Designing an antibody against a beta-1,3-glucan-binding protein

The target is the CBM39 domain of the Hyphantria cunea beta-1,3-glucan-binding protein: YQVPQVTVQALKPRGFKASIPDSPSVSLFVFQGNINRAISKSDIGTISGEILKAKDGRWTFEDPNVELKVGDVVNYYVVVVSNRGGYIKDNLSFTVSALED

The starting binder is an antibody Fv: VH: EVQLLESGGGLVQPGGSLRLSCAASGFTFDDDLMSWVRQAPGKGLEWVSSIVDFLGLIYYADSVKGRFTISRDNSKNTLYLQMNSLRAEDTAVYYCARHPFFPDPSSTEEPVWGQGTTVTVSS VL: QAVLTQPASLSASPGASASLTCTLRSGISVDDNLIYWYQQKPGSPPQYLLRYFSDSDKQQGSGVPSRFSGSKDASANAGILLISGLQSEDEADYYCMILHGIGLVFGGGTKLTVL

The site spans target strands bearing Ser27, Gln32, Tyr77, Val79 and Gly86, and loops bearing Lys41, Ser42, Asn83 and Arg84. Numbering is sequential along each chain, and residues without a heavy-chain or light-chain label belong to the target. All structures and binding effects here are computed, not measured.

1. Heavy-chain Pro103 rests against Gly85, Gly86 and Tyr87, while the backbone of light-chain Gly101 hydrogen-bonds to Ser27. Do heavy-chain P103A and light-chain G101A together impair binding?

Prediction: No, they improve it greatly, and both are kept. Heavy-chain Ala103 gains a backbone-to-backbone hydrogen bond with Gly86, and light-chain Ala101 retains the Ser27 bond. Alanine has the backbone NH that proline lacks, which may explain the gain, though this mutant cannot separate the substitutions.

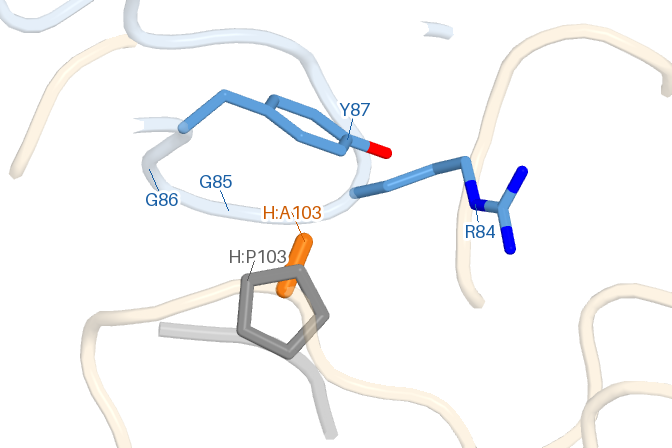
Heavy-chain P103A, with the old side chain gray, the new one orange, and target Arg84, Gly85, Gly86 and Tyr87 blue. These views use one predicted model apiece and draw its polar contacts as dashes; the text counts only contacts that most of the models share.

2. Light-chain Asp57 forms a salt bridge with Arg84. Say we introduce light-chain D57E: gain, loss, or no real change in binding?

Prediction: No real change, so aspartate stays. Glutamate makes the same bridge, suggesting that either acid can reach the arginine.

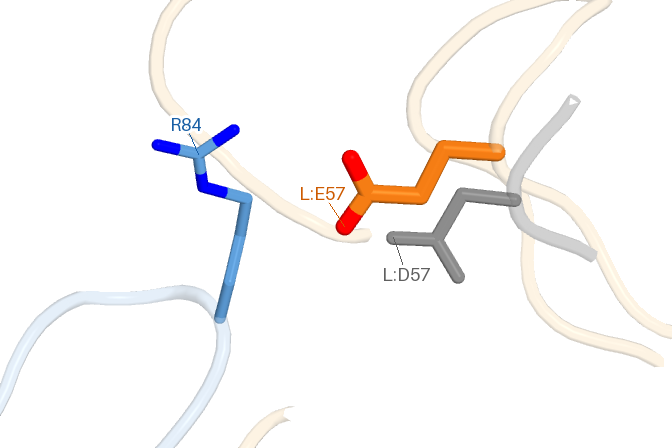
Light-chain D57E beside target Arg84.

3. Light-chain Ala101 bonds to Ser27 through its backbone. How should light-chain A101F compare with the best design so far?

Prediction: Binding is likely impaired, and alanine stays. Phenylalanine touches Ser27 but loses the hydrogen bond, perhaps because its ring displaces the backbone.

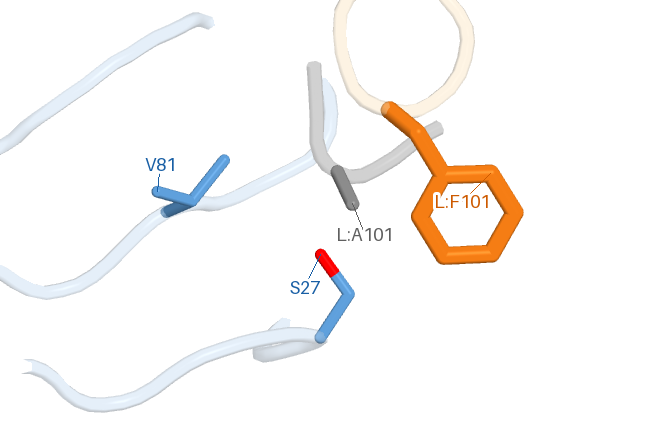
Light-chain A101F with target Ser27 and Val81.

4. Heavy-chain Ala103 bonds to Gly86 and touches Arg84, Gly85 and Tyr87; light-chain Asn33 lies against Asn83. Is binding better with heavy-chain A103P and light-chain N33S?

Prediction: No, about the same, and neither is kept. Proline loses the Gly86 bond but makes a backbone hydrogen bond to Arg84, which may compensate. The serine only grazes Asn83.

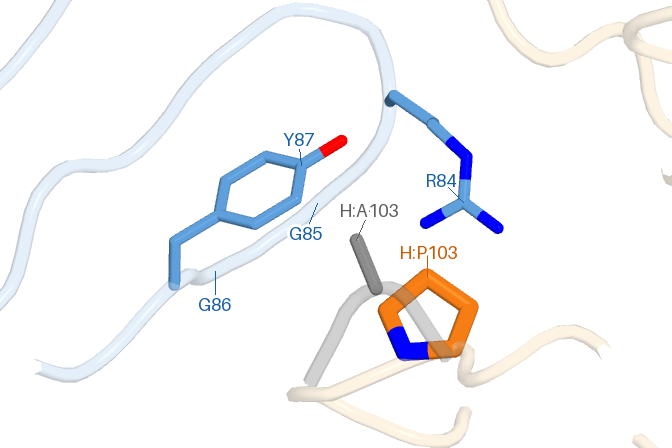
Heavy-chain A103P with target Arg84 through Tyr87.

5. Light-chain Phe53 leans on Arg84, as does heavy-chain Ala103 beside its Gly86 bond. Do heavy-chain A103Y and light-chain F53K impair binding?

Prediction: Yes, and both are dropped. Tyrosine preserves the Gly86 bond but leaves Gly85. The lysine contacts Asn83 instead of Arg84, while light-chain Arg51 comes close to Arg84. Charge repulsion or the tyrosine's bulk could be responsible.

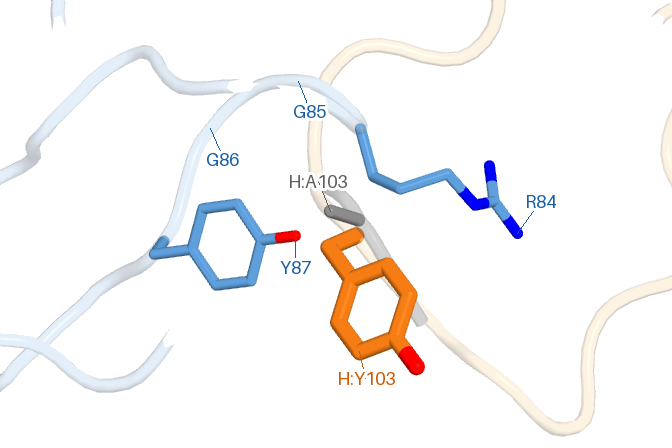
Heavy-chain A103Y with target Arg84 through Tyr87.

6. Heavy-chain Gly56 scarcely reaches Ile44. Suppose we make heavy-chain G56Y: does binding rise, fall or hold?

Prediction: No real change, so glycine stays. Tyrosine settles against Ile44, but other contacts disappear, including that of heavy-chain Leu55 with Tyr77, possibly cancelling the benefit.

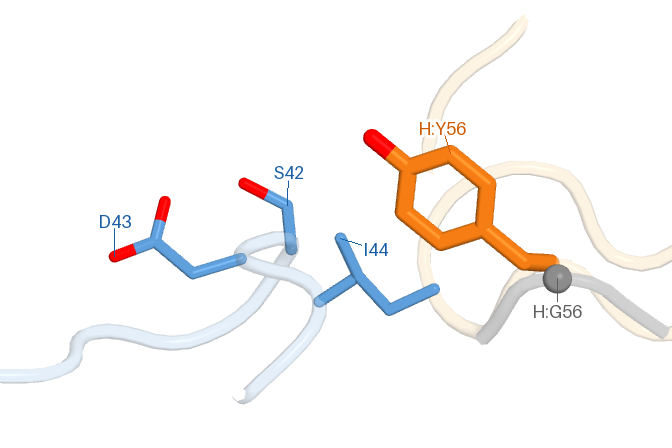
Heavy-chain G56Y with target Ser42, Asp43 and Ile44.

7. Heavy-chain G56K puts a flexible, charged side chain in place of that same glycine near Ile44. What is expected relative to the best design so far?

Prediction: Likely comparable binding, and lysine is not kept. It too meets Ile44 while heavy-chain Leu55 loses Tyr77, which suggests another even trade.

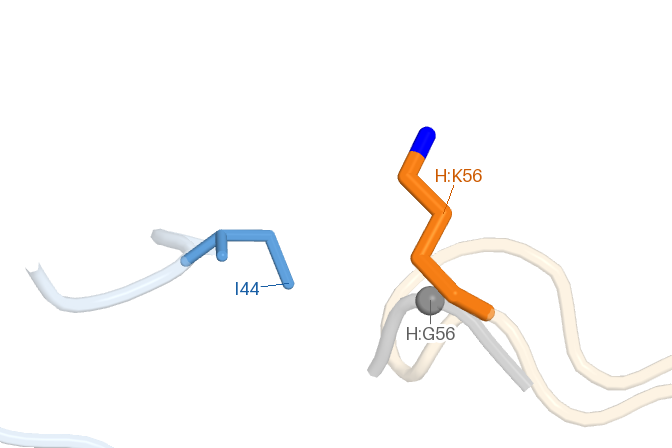
Heavy-chain G56K beside target Ile44.

8. Heavy-chain Leu55 contacts Tyr77 and Val79, and its backbone hydrogen-bonds to Gln32. Light-chain His100 only brushes Ser27 and Asn83. Does the antibody bind better with heavy-chain L55Y and light-chain H100T?

Prediction: No, far worse, and both are discarded. Tyrosine additionally reaches Lys41 and Ile88 but loses the Gln32 bond, while threonine hardly meets Ser27. The ring may be too large to let the backbone sit as before, although the light-chain substitution could contribute.

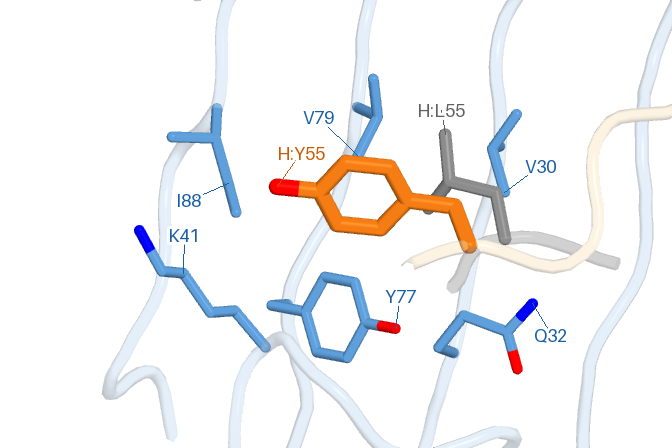
Heavy-chain L55Y with target Gln32, Lys41, Tyr77, Val79 and Ile88.

9. Heavy-chain G56W replaces the glycine at the edge of Ile44 with tryptophan. Does it impair binding?

Prediction: Yes, so glycine remains. Tryptophan touches Ile44 and hydrogen-bonds to the Ser42 backbone, but heavy-chain Leu55 loses Tyr77, heavy-chain Leu57 loses Glu50, and heavy-chain Asp31 loses its salt bridge with Lys41. Since tyrosine and lysine are tolerated, the larger double ring may disturb more than it adds.

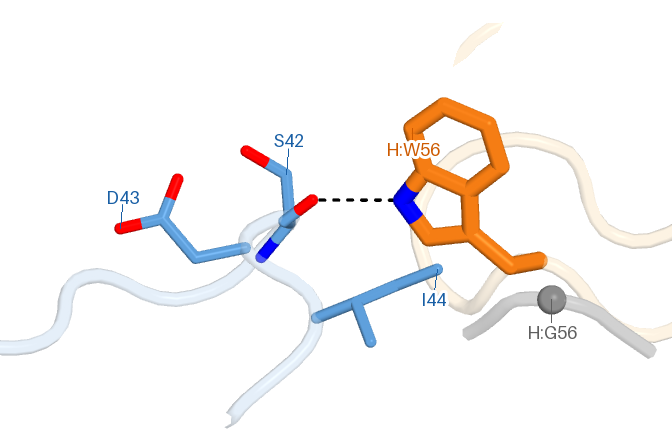
Heavy-chain G56W with target Ser42, Asp43 and Ile44.

10. Say we introduce light-chain A101Y, where the alanine's backbone bonds to Ser27. Gain, loss, or no real change in binding?

Prediction: Loss, and alanine stays. Like phenylalanine, tyrosine lies against Ser27 without the hydrogen bond. Glycine and alanine both make that bond, so a small residue seems to suit this position.

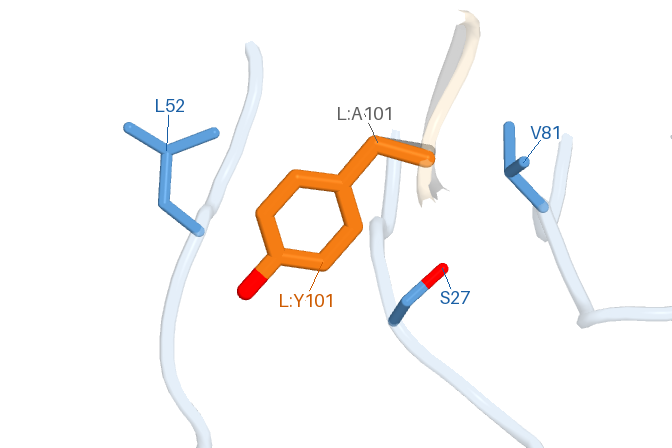
Light-chain A101Y with target Ser27, Leu52 and Val81.

11. Heavy-chain Phe54 skims Tyr77 and the loop from Lys41 to Ile44. How should heavy-chain F54S fare against the best design so far?

Prediction: Binding is likely improved, and serine is carried forward. It sits against Ser42. Elsewhere, heavy-chain Phe102 exchanges Ile88 for Val79, and light-chain Leu34 gains a backbone-to-backbone hydrogen bond with Asn83. A small polar residue probably suits this polar loop better than a loosely seated ring.

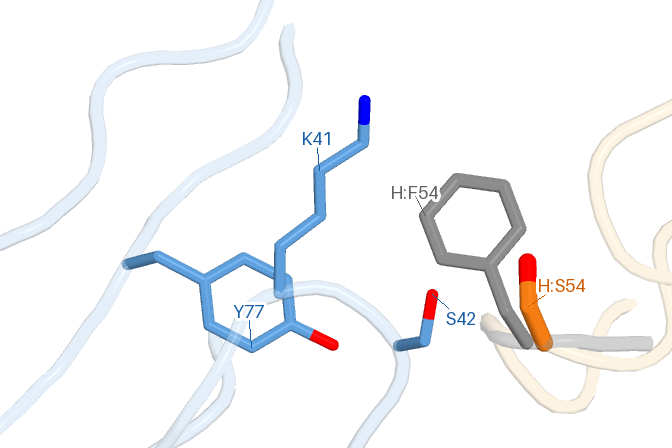
Heavy-chain F54S with target Lys41, Ser42 and Tyr77.

12. Heavy-chain Ala103 still pairs with the Gly86 backbone. Is binding better with heavy-chain A103P alone?

Prediction: No, far worse, and alanine stays. Proline touches Gly85, Gly86 and Tyr87 but loses the hydrogen bond, and heavy-chain Leu55 loses its Gln32 bond. The Arg84 bond seen in mutant 4 is absent, so a backbone bond to this stretch appears important, though the two mutants also differ at other positions.

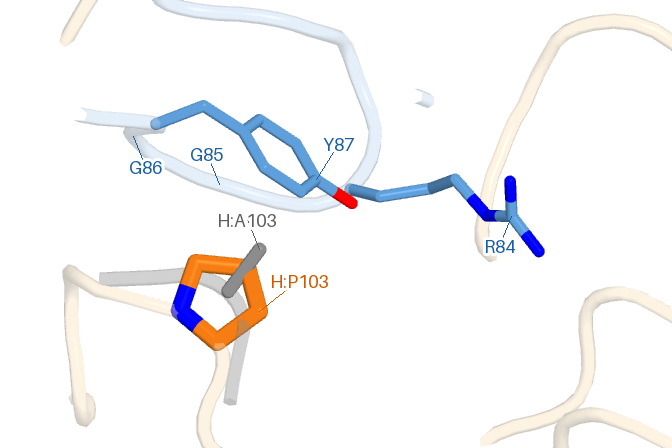
Heavy-chain A103P beside target Arg84, Gly85, Gly86 and Tyr87.

13. Heavy-chain Phe102 lies against Lys41, Val79 and Gly86. Does heavy-chain F102Y impair binding?

Prediction: No, it improves binding and is kept. Tyrosine adds a hydroxyl but touches the same residues, so the contacts do not explain the gain.

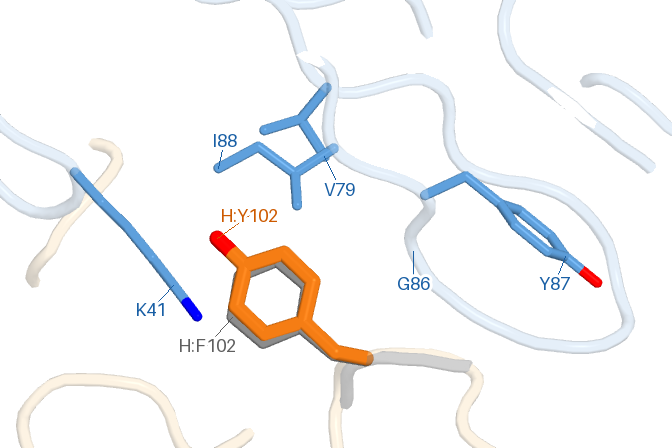
Heavy-chain F102Y with target Lys41, Val79 and Gly86.

14. Heavy-chain Leu55 engages Gln32, Tyr77 and Val79, and light-chain Phe53 rests on Arg84. Suppose we combine heavy-chain L55I and light-chain F53E: gain, loss, or no real change in binding?

Prediction: A slight loss, and neither is kept. Both new residues retain those partners, but glutamate forms no salt bridge with Arg84. Light-chain Arg51 again approaches Arg84, and light-chain Leu34 loses its Asn83 bond. These shifts may account for the cost, which cannot be assigned to either substitution.

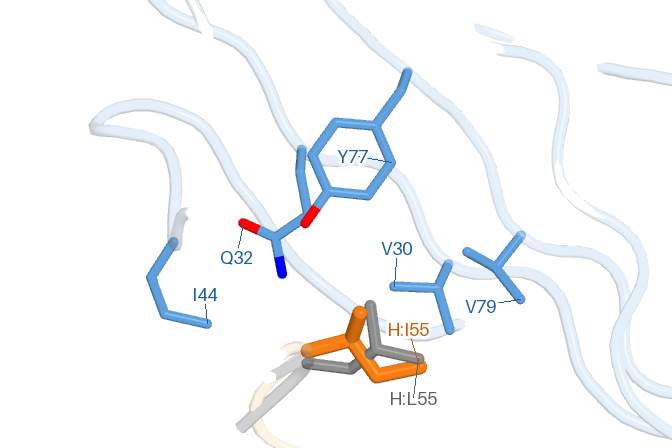
Heavy-chain L55I with target Gln32, Tyr77 and Val79.

The best design overall is mutant 13, predicted to bind far better than the start, with a confidently modelled interface. It carries heavy-chain F54S, F102Y and P103A, plus light-chain G101A.

Its sequence is: VH: EVQLLESGGGLVQPGGSLRLSCAASGFTFDDDLMSWVRQAPGKGLEWVSSIVDSLGLIYYADSVKGRFTISRDNSKNTLYLQMNSLRAEDTAVYYCARHPFYADPSSTEEPVWGQGTTVTVSS VL: QAVLTQPASLSASPGASASLTCTLRSGISVDDNLIYWYQQKPGSPPQYLLRYFSDSDKQQGSGVPSRFSGSKDASANAGILLISGLQSEDEADYYCMILHAIGLVFGGGTKLTVL

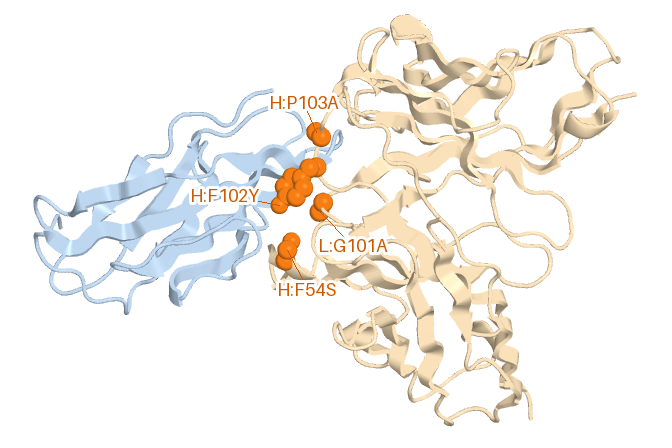
The final complex, with the target pale blue, the binder pale orange, and side chains that differ from the start as orange spheres.

The predictions favor a binder whose backbone can hydrogen-bond to this target. Heavy-chain Phe101 and Ala103 pair with Gly86, with tyrosine preferred over phenylalanine between them. Heavy-chain Leu55 bonds to Gln32 while its aliphatic side chain covers Tyr77 and Val79, and a small residue at light-chain 101 preserves the Ser27 bond. Around these, the models favor a small polar serine at heavy-chain 54, and meet Arg84 with light-chain Phe53 and either acid at light-chain 57.

They disfavor aromatic rings at light-chain 101, tryptophan at heavy-chain 56 and, as a lone substitution, proline at heavy-chain 103. Tyrosine at heavy-chain 55 or 103 and charged residues at light-chain 53 are also suspect, though they appear only in paired substitutions.